# Side-chain changes in a minibinder against a Glycomyces topology modulation protein

The target is a topology modulation protein from Glycomyces, or possibly one domain of it.

Target sequence: MKRVVIVGSGGSGKSHLSRALGQRLEIPVTHLDAVYFDEHWNPLPKNEFARAQEQLVAAPEWIIDGNHNSTLPIRLREADTVVLMDVSTVAALWGAVSRQIRHGAGQHGNGIHNRLNWAVIRYIATYRKQMRPKVLDNIRRHAAEGAEVVRLRNRRQTRTWLRQLDASR

Starting binder sequence: DEELERDQDALVDDVAAYLKDPSKKRRLRRRLERLRRKYGPKKTQIMLIAAAGANIPKQEDAERFFRELFAPD

Predicted structure:
Amino acid sequence: MKRVVIVGSGGSGKSHLSRALGQRLEIPVTHLDAVYFDEHWNPLPKNEFARAQEQLVAAPEWIIDGNHNSTLPIRLREADTVVLMDVSTVAALWGAVSRQIRHGAGQHGNGIHNRLNWAVIRYIATYRKQMRPKVLDNIRRHAAEGAEVVRLRNRRQTRTWLRQLDASR
Amino acid sequence: DEELERDQDALVDDVAAYLKDPSKKRRLRRRLERLRRKYGPKKTQIMLIAAAGANIPKQEDAERFFRELFAPD
Repeated sequence: MKRVVIVGSGGSGKSHLSRALGQRLEIPVTHLDAVYFDEHWNPLPKNEFARAQEQLVAAPEWIIDGNHNSTLPIRLREADTVVLMDVSTVAALWGAVSRQIRHGAGQHGNGIHNRLNWAVIRYIATYRKQMRPKVLDNIRRHAAEGAEVVRLRNRRQTRTWLRQLDASR
Repeated sequence: DEELERDQDALVDDVAAYLKDPSKKRRLRRRLERLRRKYGPKKTQIMLIAAAGANIPKQEDAERFFRELFAPD
């Protein structure tokens, strides 16, 4: 496992998994949301965002976390492993709400990064209908022949998968 | 998990139907009571928030939806 695509709903824990996997494998991790915005918080033009991904996947080893369906084929063609964080809508939203509760107790000024707003709720609520079919279609059409597709539906499956990975190293 | 997602989809549809026809308020409340017995109050609340999120673009309209759904009458 050297070239890993990680996709899934907001609230699924994919960023946590990508960091944990990168640490275990000693492979560089890129979070696409951090690449998507320039220094002025504007989205990159689509062709520049695509070009950045072409450069990332040219390396021999990488972990790339993020959906961004329109450019997903670039990553899928080069991946030897595709990890789908396929949690339920309830689980994803519960995770987001639980994070908000913990940070909401943190006093004034500390809630800015994890505030649960209606836009986030709508994104999570619509993911399985609007985004998941597109992600699955991309995997089916563009994943390289012989690439492993790993579907993780909950924390227990994620922990089990990571333990199996540790045992085979 | 498959059953939960089917129940979630049904709740999304029932919220949509209530939004088009307010006379369906009692039908939606009965479904919520069944879900509360099946999944418990916390998970049912999350399911309702998700169903509202799937149907209602604006936060102001979602707040009105919650007020009216649980109002006496």

All structures and effects described here are computed predictions, and none has been verified by measurement.

## A54→V

Binder A54, in helix 3, only grazes target R122, A125 and T126. Predicted affinity rises with valine, and this variant becomes the current lead.

V54 packs against target A125 and forms a backbone hydrogen bond to R122. Binder P57 also settles against R122, while I46 loses contact with target V97. The larger side chain probably fills space that alanine leaves empty beside the target helix.

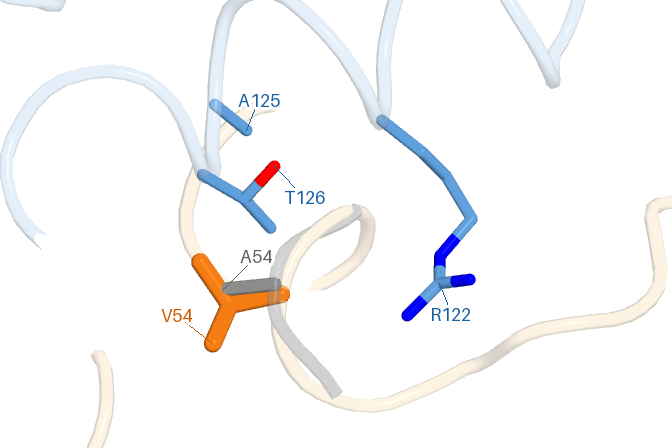
A54→V beside target R122, A125 and T126, with the old side chain in gray, the new one in orange and target residues in blue. Throughout, dashed lines are the polar contacts of just the one model drawn; the text counts only contacts that most of the models share.

## A50→P

Binder A50, also in helix 3, lies at the edge of contact with target T89, L93 and A125. Proline here is predicted to be strongly deleterious, and the lead is kept.

No reliable binding pose emerges. Proline lacks the amide hydrogen needed for helical hydrogen bonding, so it may distort the helix that carries much of the interface.

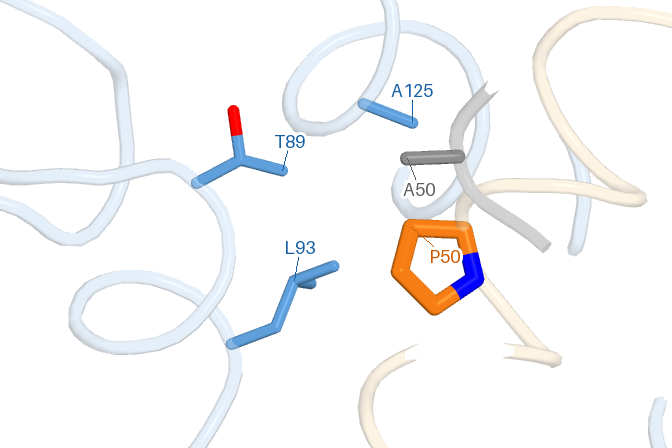
A50→P with target T89, L93 and A125.

## I46→F, A52→F and P57→H

In helix 3, binder I46 rests on target V90, L93 and W94, and A52 on W118. P57, in the following loop, touches target R122 and makes a backbone hydrogen bond to W118. Predicted affinity falls sharply, so none of the changes is retained.

F46 keeps L93 and W94 but trades V90 for V97, and F52 still meets W118. H57 stays against R122 without the bond to W118. The rings may be too bulky for a close fit, although their separate effects are unknown.

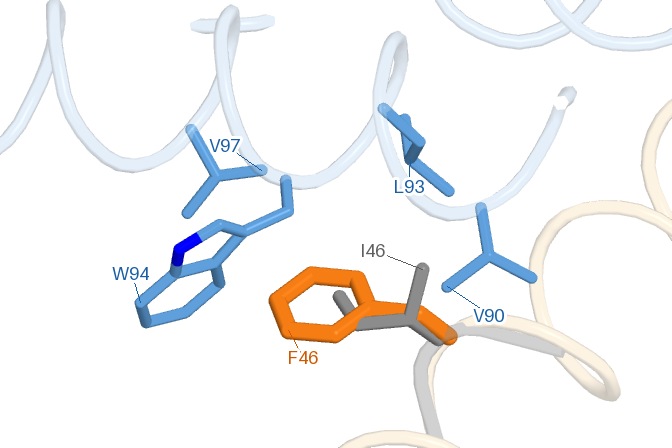
I46→F with target V90, L93, W94 and V97.

## E5→M, A50→K and Q59→W

Binder E5, in helix 1, forms a salt bridge with target R128. A50 skims target T89, L93 and A125, and Q59, in helix 4, lies against W118. The combination is predicted to be highly deleterious and is discarded.

The model cannot place this variant with confidence. Methionine removes the charge that pairs with R128, lysine brings a charge near a largely nonpolar surface, and tryptophan adds considerable bulk. Any of these could contribute.

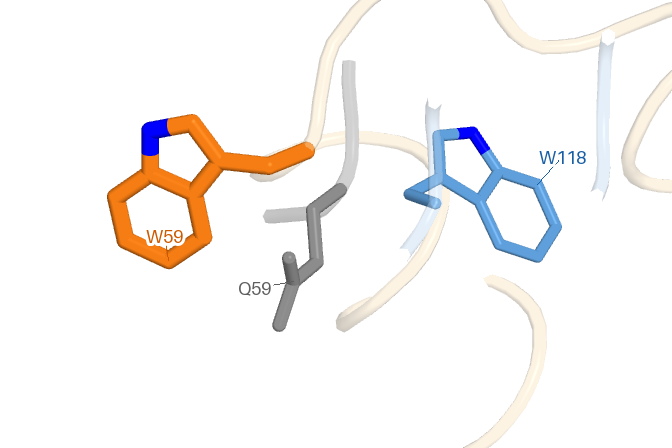
Q59→W near target W118, with the variant superimposed on the earlier design's pose.

## I46→L and I49→T

Both binder isoleucines are in helix 3, with I46 against target V90, L93 and W94, and I49 against L93 and I121. Together the changes are predicted to be beneficial, and both enter the current lead.

L46 and T49 keep those partners, and each also reaches target I112. Elsewhere, binder Q45 now touches I112 and F66 touches target H113. A differently branched residue at 46 and a smaller one at 49 may let the helix sit closer to this part of the target, but the gain cannot be assigned to either alone.

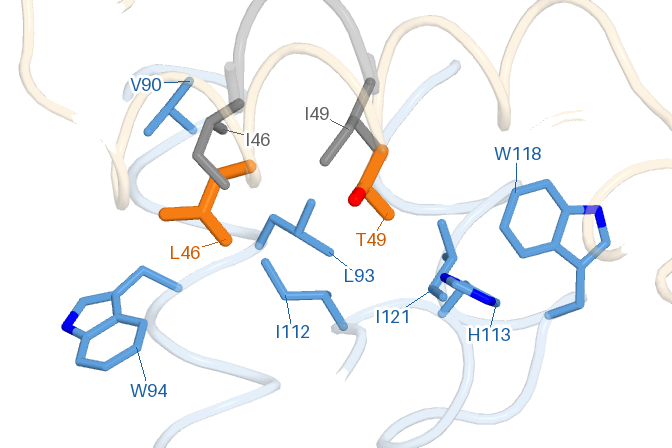
I46→L and I49→T among target V90, L93, W94, I112, H113, W118 and I121.

## A52→M, V54→N and E63→P

Binder A52 contacts target W118, while V54 packs on A125 and hydrogen-bonds to R122 through the backbone. E63, in helix 4, brushes target H113 and N114. A large fall in predicted affinity leaves the lead unchanged.

The pose is uncertain, so the cause can only be inferred. Methionine may crowd W118, asparagine puts a polar group at a nonpolar contact, and proline may disrupt helix 4.

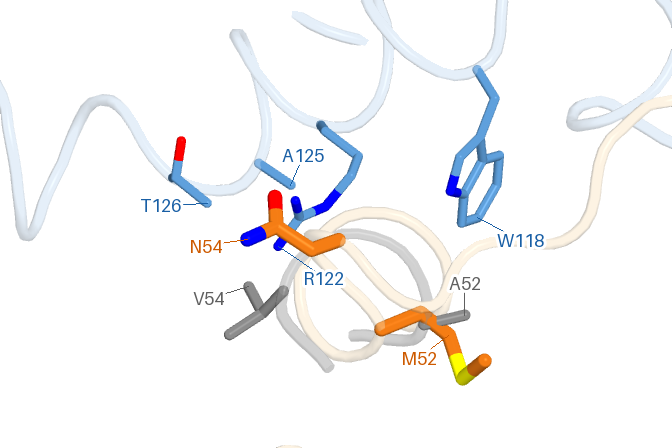
V54→N and A52→M near target W118, R122, A125 and T126, overlaid on the earlier design's pose.

## E5→D and K42→L

Besides its salt bridge to target R128, binder E5 touches S88 and hydrogen-bonds to the backbone of T89. Binder K42, in helix 3, lies against target W94. Predicted affinity falls steeply, and the pair is not adopted.

No dependable pose is obtained. Aspartate shortens the acidic side chain and leucine removes a positive charge, but this variant does not show which matters.

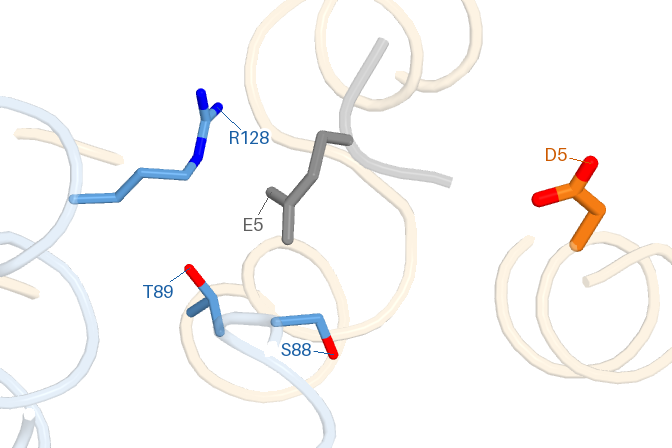
E5→D near target S88, T89 and R128, placed on the earlier design's pose.

## E5→D, E63→D and E68→D

Three binder glutamates are shortened. E5 engages target S88, T89 and R128, E63 grazes H113 and N114, and E68, in helix 4, has no stable target partner. The set is predicted to be about neutral, and the lead stands.

D5 keeps the R128 salt bridge but loses S88 and T89, while D63 and D68 make no persistent contact with the target. The lost contacts appear dispensable here, so aspartate at 5 is unlikely to explain the preceding result by itself.

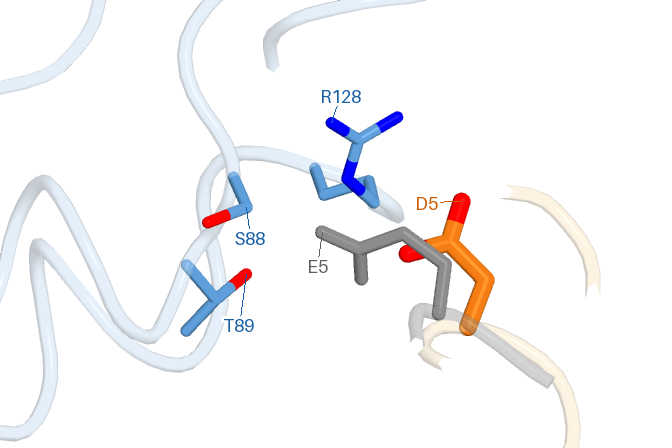
E5→D with target S88, T89 and R128.

## L4→W and T49→I

Binder L4, in helix 1, sits on target V90. T49, which reverts to its starting residue, contacts target L93, I112 and I121. Predicted affinity is much lower, and both changes are dropped.

W4 touches T89 as well as V90, but I49 retains only I121. Binder E5 loses S88 and its hydrogen bond to T89, and P57 leaves R122. Added bulk at either changed position may push the binder out of its close fit.

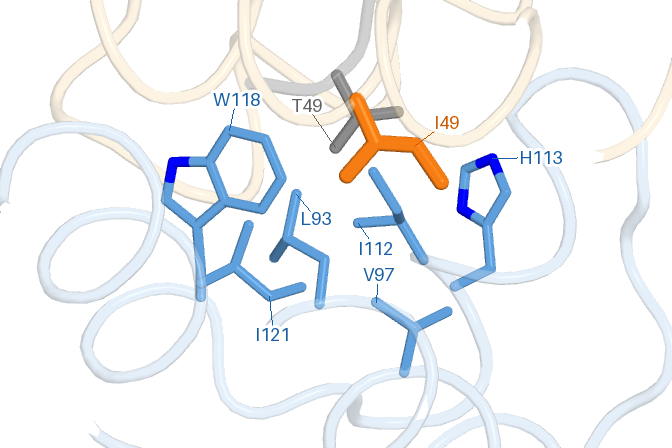
T49→I with target L93, V97, I112, H113, W118 and I121.

## E5→D, K42→L and Q45→E

Binder E5 contacts target S88, T89 and R128, K42 rests on W94, and Q45, in helix 3, touches I112. Predicted affinity is essentially unchanged, so the lead is not replaced.

D5 holds the R128 salt bridge and L42 stays on W94. E45 still packs on I112 and adds a hydrogen bond to its backbone. Q45→E is the only difference from the strongly deleterious E5→D and K42→L pair, so it appears to compensate in this background, perhaps through that bond.

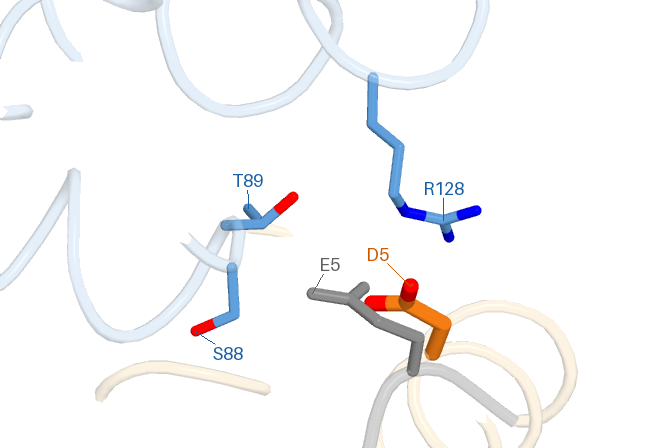
E5→D beside target S88, T89 and R128.

## P57→W and F66→S

Binder P57 lies against target R122, and F66, in helix 4, against H113 and W118. The model predicts a strongly deleterious effect, and the lead remains as it is.

This variant has no well-defined pose. Replacing proline may loosen the binder loop, while serine removes an aromatic ring that packs against two target rings.

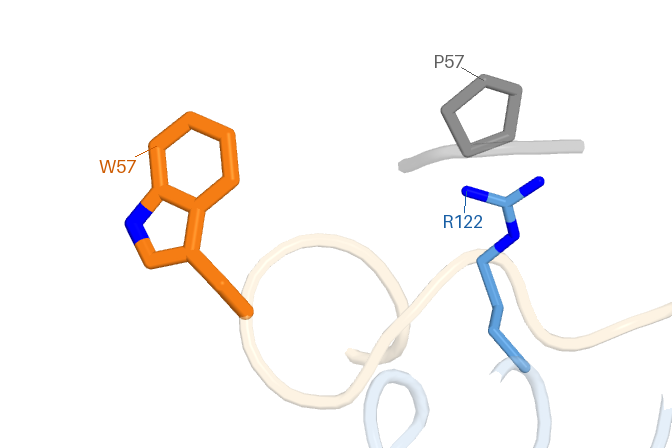
P57→W near target R122, superimposed on the earlier design's pose.

## L46→I, P57→E and F66→L

Binder L46 contacts target V90, L93, W94 and I112. P57 touches target R122, and F66 meets H113 and W118. Predicted affinity falls markedly, and nothing is carried forward.

The binder's placement is again unreliable. Isoleucine at 46 was tolerated in earlier leads, which points tentatively toward the loss of the loop proline, the aromatic ring, or both.

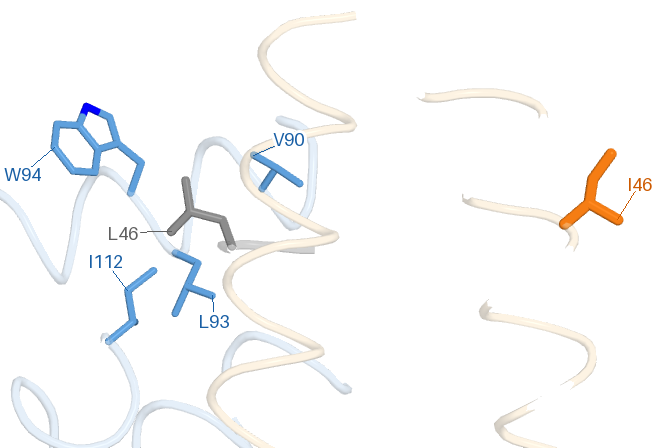
L46→I with target V90, L93, W94 and I112, overlaid on the earlier design's pose.

## D9→E and F66→L

Binder D9, in helix 1, forms salt bridges with target R128 and K129, while F66 packs against H113 and W118. The pair is predicted to be deleterious and is set aside.

E9 has no lasting target contact despite its unchanged charge, which suggests that side-chain length matters here. L66 loses W118 and only grazes H113. A new hydrogen bond from binder E5 to target T89 apparently does not offset these losses.

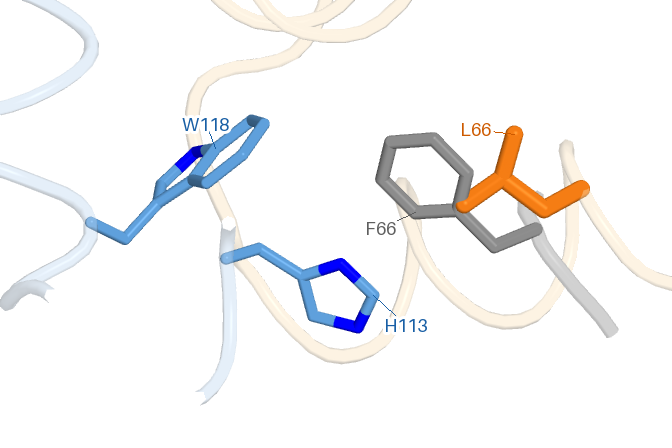
F66→L with target H113 and W118.

## E5→D, Q8→L and Q45→E

Binder E5 engages target S88, T89 and R128, and Q8, one turn further along helix 1, makes marginal contact with V90. Q45 rests on target I112. Predicted affinity rises, and all three changes pass into the current lead.

D5 preserves the R128 salt bridge, L8 packs against T89, and E45 hydrogen-bonds to the I112 backbone. Leucine may supply packing where the shorter aspartate withdraws. However, this variant differs from the neutral one containing D5 and E45 in both gaining L8 and keeping K42, so leucine's contribution is not isolated.

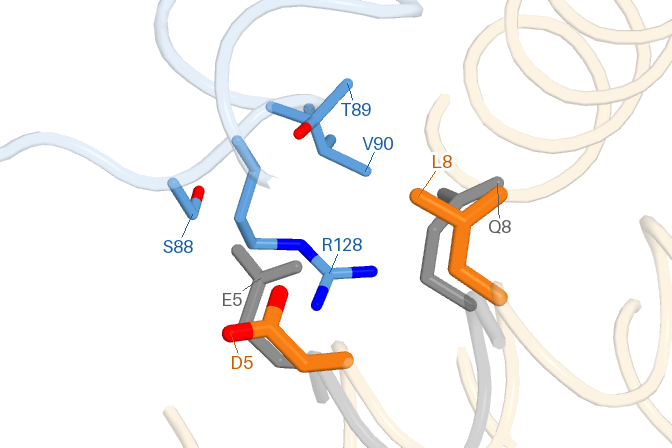
E5→D and Q8→L with target S88, T89, V90 and R128.

## T49→I, P57→K and Q59→P

Binder T49 contacts target L93, I112 and I121. P57 now only skims target W118 and R122, and Q59 lies on W118. These changes are predicted to be severely deleterious, and the lead is retained.

No credible pose is found. Isoleucine may crowd the site at 49, lysine could be repelled by R122, and proline at 59 may alter the start of helix 4.

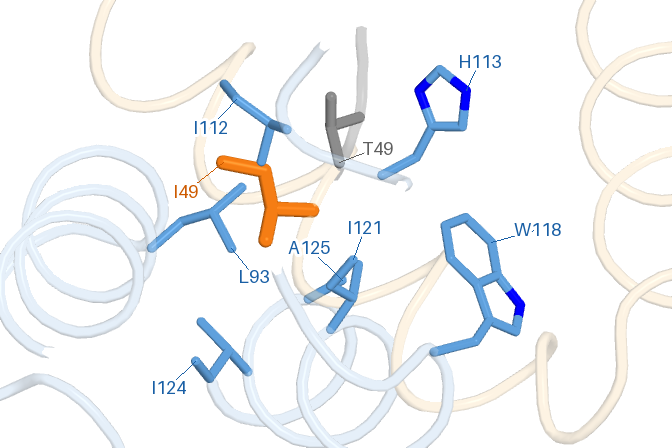
T49→I among target L93, I112, H113, W118, I121, I124 and A125, placed on the earlier design's pose.

## Final design and target preferences

The best design carries E5→D, Q8→L, Q45→E, I46→L, I49→T and A54→V. Its predicted affinity is far above that of the starting binder, and its interface is modelled with confidence.

Final binder sequence: DEELDRDLDALVDDVAAYLKDPSKKRRLRRRLERLRRKYGPKKTELMLTAAAGVNIPKQEDAERFFRELFAPD

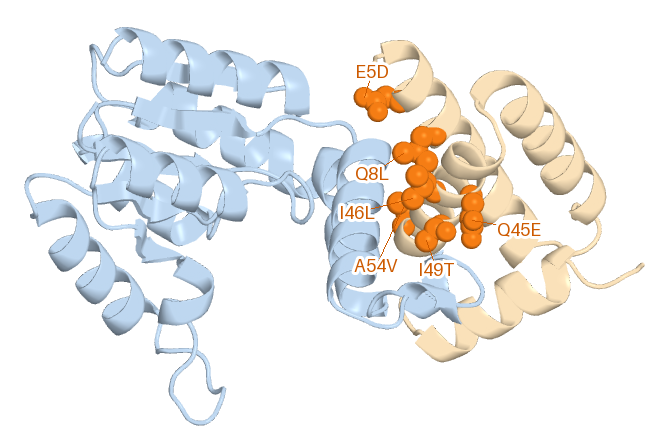
The whole final complex, with the target in pale blue, the binder in pale orange and side chains that differ from the start as orange spheres.

The predictions favor moderately sized side chains along binder helix 3. Leucine at 46 and threonine at 49 together cover target V90, L93, W94, I112 and I121, and valine at 54 suits A125. Glutamate at 45 bonds to the I112 backbone, while K42 and K43 lie against W94 and V90.

In binder helix 1, the predictions favor acidic residues facing target R128 and K129: aspartate or glutamate at 5, and probably aspartate at 9. Leucines at 4 and 8 pack on V90 and T89.

Target W118 is surrounded by binder A52, Q59, A62 and F66, whose aromatic ring also reaches H113. Backbone hydrogen bonds from binder G53, V54 and I56 secure R122, with I56 also bonding to W118.

The clearest change to avoid is proline at 50. The predictions also disfavor replacing P57 or F66, adding bulk at 4, 46 or 52, restoring isoleucine at 49, and introducing proline into helix 4, although each of these was tested only alongside other changes.